The surface that this nanobody covers on ribosomal protein L7Ae from Eubacteriales takes in one face of a helix, the strands and loops beside it, and part of the C-terminal tail. Most of the starting contacts come from the binder's CDR3 loop.

Target sequence: MKNQVLSLLGIARRAGRLSLGHDAVDEALKKREAKLIILARDVSARTATHAQKAAQQAEIPCLALADGMEEIGMALGKKAGVIAVNDQGFAKRLTELANEAADKREG

Starting binder: EVQLVESGGGLVQPGGSLRLSCAASGRTSSIKAMAWYRQAPGKGRELVAGIRSDGSTHYADSVKGRFTISRDNAKNTLYLQMNSLRPEDTAVYYCAAALFESRLRLRELEQFFPYWGQGTLVTVSS

This is the structural model for those sequences.
Amino acid sequence: MKNQVLSLLGIARRAGRLSLGHDAVDEALKKREAKLIILARDVSARTATHAQKAAQQAEIPCLALADGMEEIGMALGKKAGVIAVNDQGFAKRLTELANEAADKREG
Amino acid sequence: EVQLVESGGGLVQPGGSLRLSCAASGRTSSIKAMAWYRQAPGKGRELVAGIRSDGSTHYADSVKGRFTISRDNAKNTLYLQMNSLRPEDTAVYYCAAALFESRLRLRELEQFFPYWGQGTLVTVSS
Repeated sequence: MKNQVLSLLGIARRAGRLSLGHDAVDEALKKREAKLIILARDVSARTATHAQKAAQQAEIPCLALADGMEEIGMALGKKAGVIAVNDQGFAKRLTELANEAADKREG
Repeated sequence: EVQLVESGGGLVQPGGSLRLSCAASGRTSSIKAMAWYRQAPGKGRELVAGIRSDGSTHYADSVKGRFTISRDNAKNTLYLQMNSLRPEDTAVYYCAAALFESRLRLRELEQFFPYWGQGTLVTVSS
């Protein structure tokens, strides 16, 4: 099966709808542009804790991918442990795809 | 902003039962998943069981059929019912809470639990 989550993230990046990395994500949250926070599977505990608390304060969802920073880097052209999705449509679809992929792995 | 306090540990004979509790306080409405982890002396910490806000559960193979995780949302309390206890269940048991749901196996996502309790010791011995 192809990785639909990484494919859609690539499309969202080319559309200019992603913020990649800690500083860009914090800026997107401050500007209230972020609609979803995404974490790489292998992000540090410190980064994961910070991102979860920031998403909570902004009252937006946060999810983790099955993919690590290396796979994300190959798909997006830049490694990132934390990503903000700055568009509600992409955010909704990414959430659906990520949950579908995780269900297949558990079930 | 979230505090977790475990209780219910103790000494029990093989074949016995214990019920662990984890009281959550603070901004508990933000909790989306909770889990029990355990750490035996000289070993790494491992997932025992997890529960998500939709009620779905996951168990380590070593405890499936013997342990039951449950959550009382009204009391903000997580439980672990441990039956048919064995000496290898001896460990410090930790409660953990996360602010988002992941459908991934929780044992692979330990770093995503920002909140942990102090631990409660369970000793299974004759």

All structures and binding effects here are computed predictions, not laboratory measurements. Residues are numbered sequentially along each chain, not by an antibody scheme. Each design is made from, and compared with, the best so far, called the parent.

## Design 1

S30G, F100E and Y115A are flagged for a large predicted affinity loss. In the parent, Phe100 lies against target Leu39, Gln52 and Cys62 through Ala64, while binder Ser30 and Tyr115 meet target Gln56 and Lys53. The variant has no reliable pose, but a charge on that mostly nonpolar strand patch is one plausible cost.

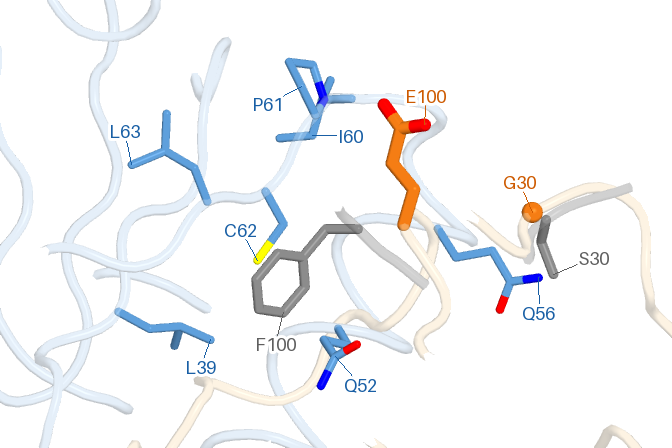
F100E and S30G, overlaid on the parent's pose near target Leu39, Gln56 and Cys62, with old side chains gray, new ones orange and target residues blue. Throughout, dashed lines are the polar contacts of just the one model drawn; the description keeps to bonds found in a majority of the models.

## Design 2

The expectation is that R52H, L99T and F112M weaken binding. The parent's Arg52 forms a salt bridge with target Glu106, and its Leu99 rests on target Gln52 and Gln56. Binder Phe112 sits in a pocket of target Leu39, Arg41, Val43, Ala48 and Ala64. Flexible methionine may fill it less well, though the new contacts are uncertain.

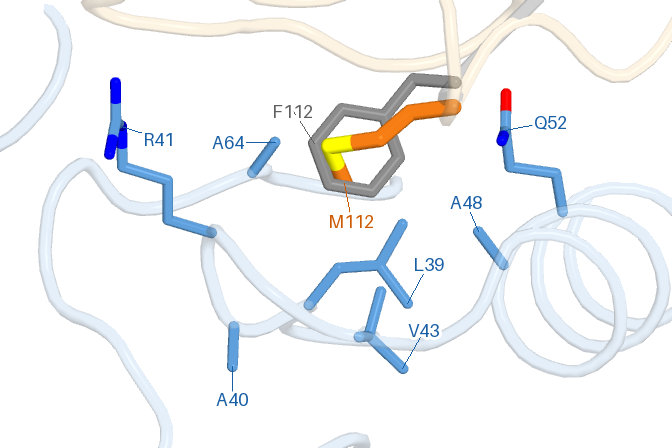
F112M among target Leu39, Val43 and Ala48.

## Design 3

The A98T, R103K, F112L variant is predicted to bind less tightly than the parent. Binder Ala98 only grazes target Gln52, and binder Arg103 pairs with target Asp103. Lysine keeps that charge, whereas leucine offers the pocket less surface than a ring, so F112L is a suspect, without a dependable structure to confirm it.

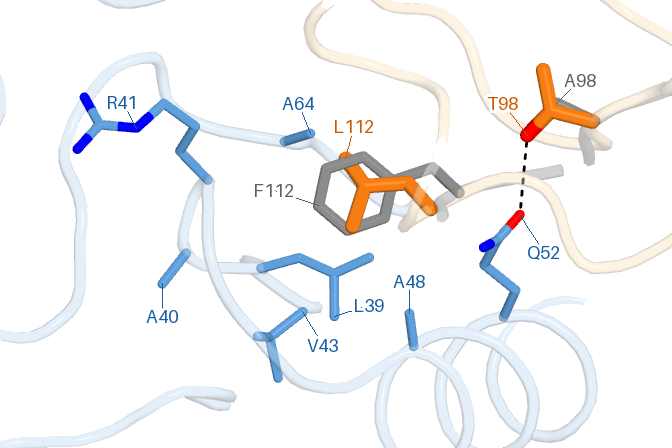
F112L and A98T near target Leu39, Val43 and Gln52.

## Design 4

R27N, Q111F and F112A raise a flag for a steep drop in modelled affinity. The parent's Arg27 touches target Gln56, and its Gln111 hydrogen-bonds to the backbone of target Arg41. The variant cannot be placed with confidence, but a phenylalanine side chain cannot make that bond, and alanine would leave the pocket largely empty.

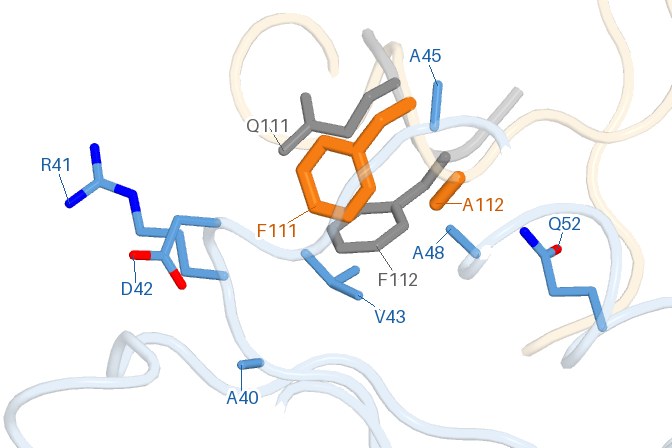
Q111F and F112A beside target Arg41, Val43 and Ala45.

## Design 5

The prediction is that R27S, Q111L and Y115S greatly weaken binding. The original residues lean on target Gln56, Ala45 and Lys53, respectively, all along the helix. Two short serines and a leucine without a polar tip could loosen that hold, although no clear pose emerges.

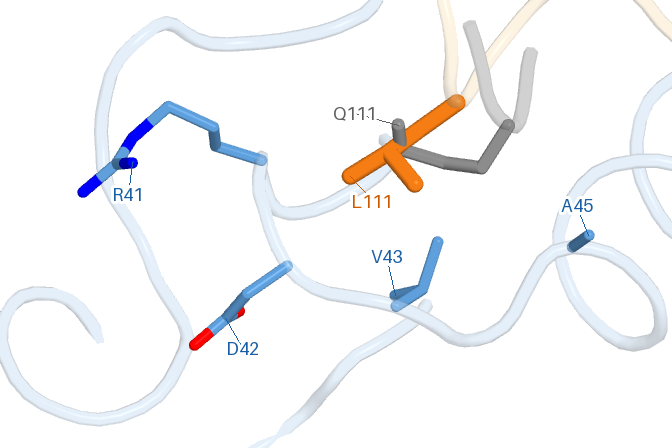
Q111L beside target Arg41 and Ala45.

## Design 6

With A98E and Q111N, the binder is expected to hold the target less tightly. Asparagine keeps the amide of binder Gln111 but may fall short of the target's Arg41 backbone, while glutamate adds bulk and charge near target Gln52. The new arrangement is unresolved, so either could be responsible.

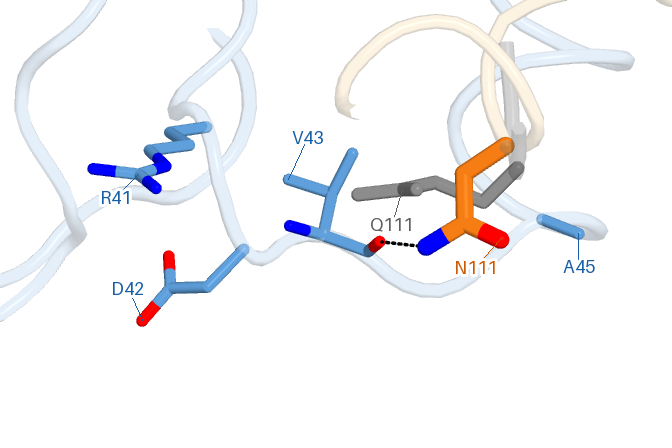
Q111N near target Arg41, Asp42 and Val43.

## Design 7

P114N alone is flagged for a large loss of predicted affinity. Binder Pro114 nestles against target Thr49 and Gln52. Its ring supplies nonpolar surface and restricts the backbone, so asparagine may cost both packing and CDR3 shape. That inference rests on the parent, since the variant's pose is uncertain.

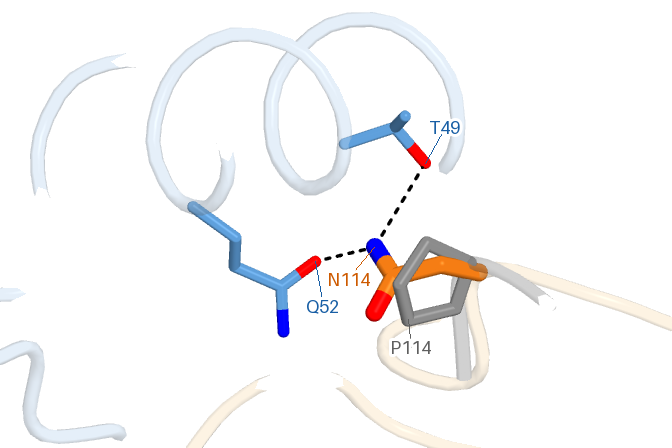
P114N facing target Thr49 and Gln52.

## Design 8

The expectation is that A98I and Y115G sharply weaken binding. Glycine removes the binder ring that lies along target Lys53, and isoleucine may crowd the loop near target Gln52. No trustworthy pose separates these ideas, and the starting binder remains the parent.

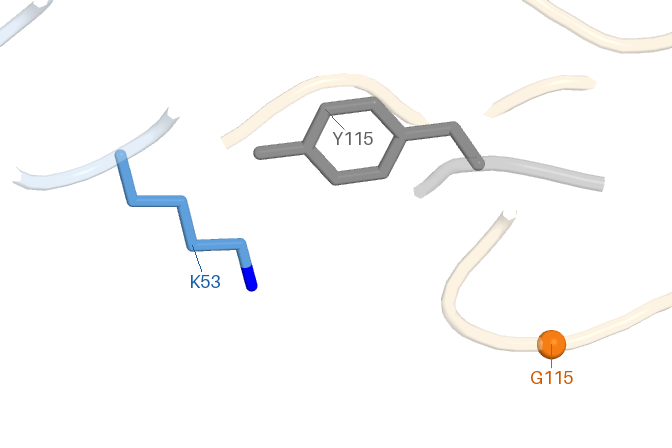
Y115G, overlaid on the parent's pose beside target Lys53.

## Design 9

The F100I, Q111R variant is predicted to bind far more tightly than the parent. Binder Ile100 keeps contact with target Gln52, Cys62 and Ala64, giving up Leu39 and Leu63. Binder Arg111 still touches target Ala45 but hydrogen-bonds to the backbone of target Val43 instead of Arg41.

A branched isoleucine may suit a position alongside a strand, and arginine is a long donor well suited to backbone carbonyls. Neither is tested alone, and both are carried forward.

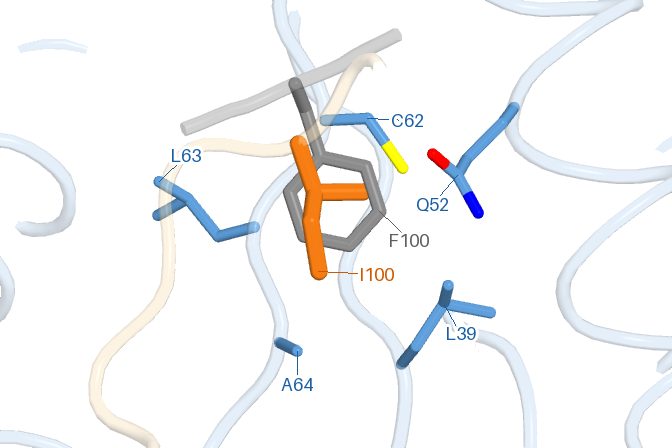
F100I against target Gln52, Cys62 and Ala64.

## Design 10

H58Y, R103I and L106F are flagged for a predicted affinity gain. In the current parent, Arg103 touches target Val5 and Ala98. Isoleucine keeps its backbone bond to target Ala64 and lies against target Leu65, Ala66, Ala98 and Ala101, a nonpolar patch that may prefer an uncharged neighbor.

Binder Phe106 adds a backbone hydrogen bond to target Glu106 where leucine had no stable contact, and binder Tyr58 stays peripheral. All three mutations join the parent.

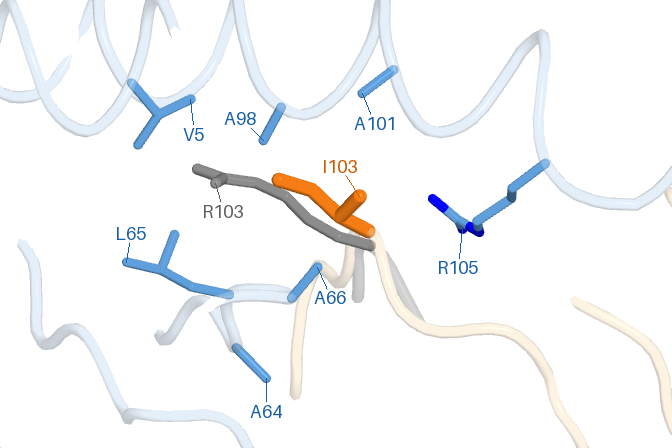
R103I among target Leu65, Ala66, Ala98 and Ala101.

## Design 11

The prediction is that S30N leaves binding about unchanged. In CDR1, Ser30 hydrogen-bonds to target Gln56, whereas asparagine only brushes it, suggesting that this bond contributes little. The parent keeps serine.

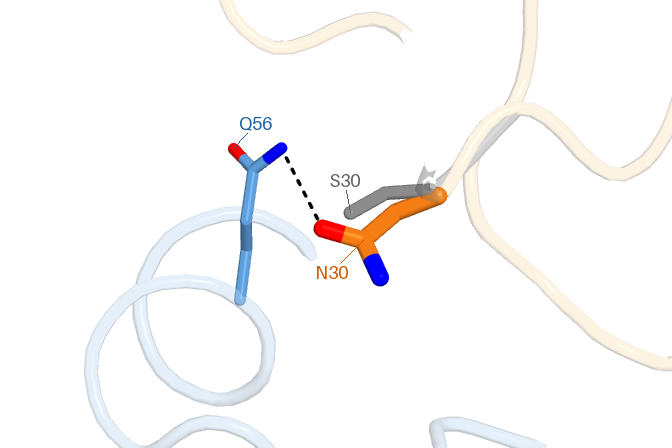
S30N beside target Gln56.

## Design 12

The R105L, Y115Q variant is modelled as binding much less tightly. Binder Leu105 touches target Glu106 as arginine did, but without a complementary charge. Binder Gln115 loses tyrosine's hydrogen bond to target Gln56 and most of its contact with target Lys53. The binder's Leu99 also leaves target Gln56, and its Phe106 loses its backbone bond, so the disturbance seems to spread.

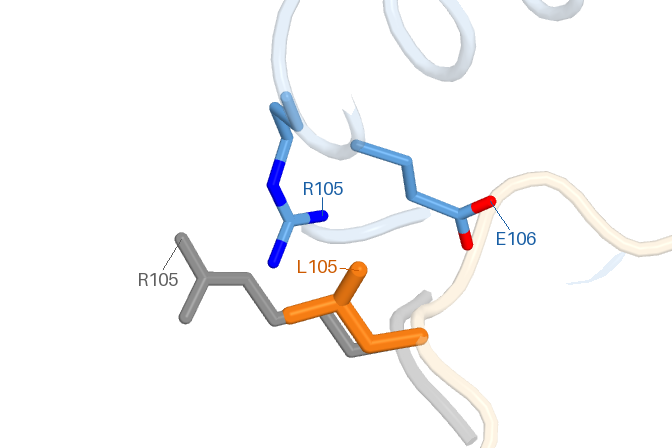
Binder R105L near target Arg105 and Glu106.

## Design 13

Y58F and L104A draw a flag for lower predicted affinity. Binder position 58 remains marginal. The parent's Leu104 covers target Arg41, Leu65 and Ala66 and makes a backbone bond to target Arg105, while alanine hardly reaches the target. Binder Glu101 also loses its backbone pairing with target Ala64, suggesting that leucine helps seat the loop.

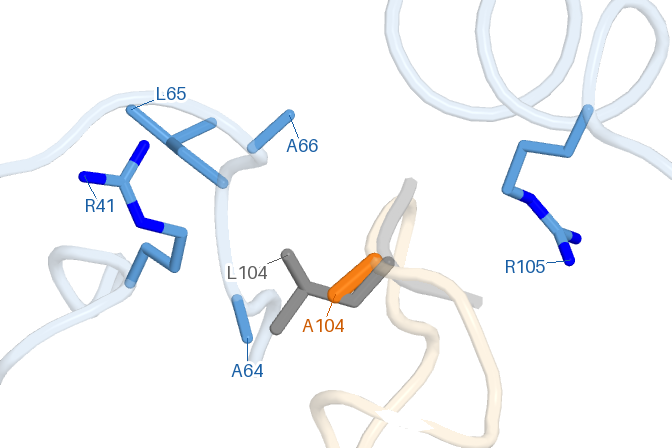
L104A near target Arg41, Leu65 and Ala66.

## Design 14

The expectation is that R52Y and P114G greatly weaken binding. Binder Tyr52 trades a salt bridge to target Glu106 and a like-charge approach to target Arg105 for hydrogen bonds and packing with both. Binder Gly114 merely skims the helix, and the binder's Ser30 and Leu99 lose contacts there too. Given Design 7, the missing proline is the likelier cause.

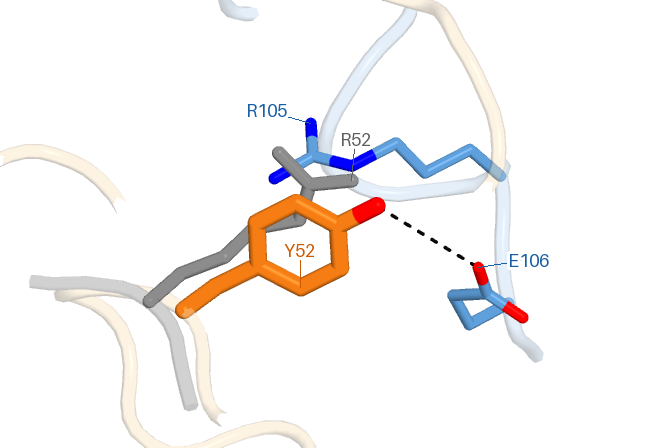
R52Y beside target Arg105 and Glu106.

## Design 15

With L104Y and F112W, the binder is predicted to hold the target far less tightly. Both larger residues keep their packing partners, and binder Tyr104 bonds to the backbone of target Leu65 in place of the bond to target Arg105. The contacts do not explain so large a loss, though crowding is possible.

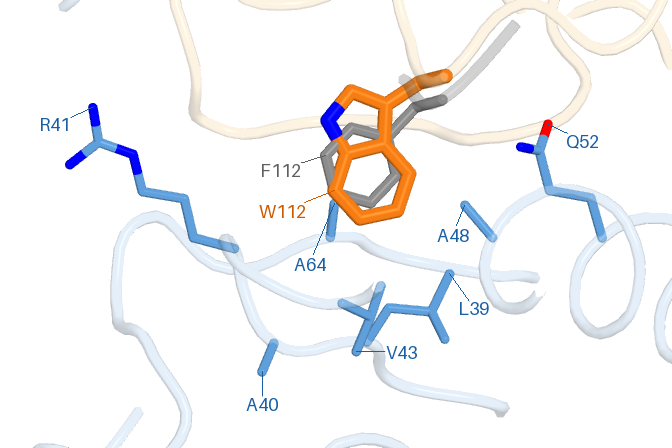
F112W among target Leu39, Val43, Ala48 and Ala64.

## Design 16

S30L and S102E are flagged for a large computed affinity loss. Binder Leu30 touches target Gln56 without serine's hydrogen bond, which Design 11 suggests is dispensable. Suspicion therefore falls on binder Glu102, which loses a backbone bond to target Arg105 and brings a charge near target Leu63, Ala64 and Ala102. The parent is still Design 10.

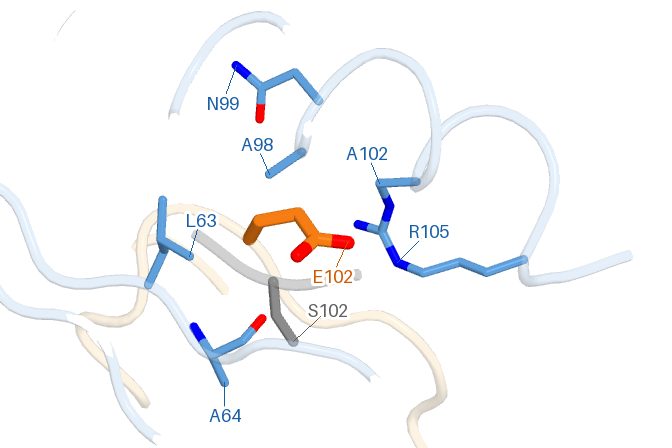
S102E near target Leu63, Ala64 and Arg105.

## Design 17

The prediction is that I103S strengthens binding. Of isoleucine's contacts, serine keeps only target Ala101, and binder Ser30 loses its hydrogen bond to target Gln56, but binder Ser102 now settles against target Ala64. The contacts alone do not explain the gain; a smaller side chain may let the loop sit better along the strand. The mutation is kept.

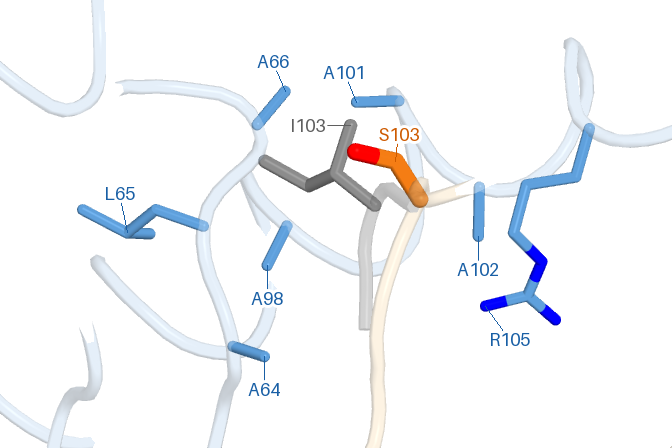
I103S near target Ala64, Ala98 and Ala101.

## The resulting binder

Design 17 is the best overall, carrying H58Y, F100I, R103S, L106F and Q111R, and is predicted to bind far better than the starting nanobody.

Final binder: EVQLVESGGGLVQPGGSLRLSCAASGRTSSIKAMAWYRQAPGKGRELVAGIRSDGSTYYADSVKGRFTISRDNAKNTLYLQMNSLRPEDTAVYYCAAALIESSLRFRELERFFPYWGQGTLVTVSS

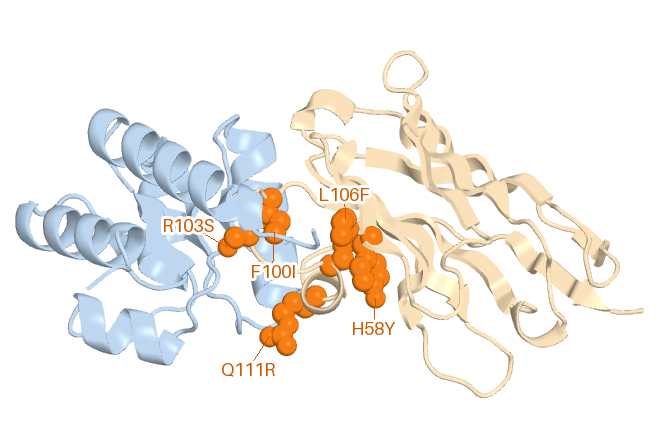
The final complex, with the target pale blue, the binder pale orange and side chains that differ from the start as orange spheres.

## What this target wants

The predictions favor a CDR3 that grips the helix and pairs with the neighboring strand. On the binder, that means phenylalanine at 112 for the pocket, proline at 114 against the helix and tyrosine at 115 along target Lys53. Every design replacing one of these fares worse, although only proline is tested alone. Binder Ile100 and Arg111 are favored as a pair, one for nonpolar packing and the other for a hydrogen bond to the target backbone.

Where binder Glu101 pairs its backbone with target Cys62 and Ala64, the predictions favor small serines at binder positions 102 and 103, followed by a medium-sized leucine at 104. Binder Tyr58 and Phe106 meet the target's tail, but their separate worth is unknown. The changes to avoid, mostly judged from combined mutations, are glutamate at binder positions 98, 100 or 102, shrinking or enlarging the side chains at 104 and 112, and losing the rings at 114 and 115.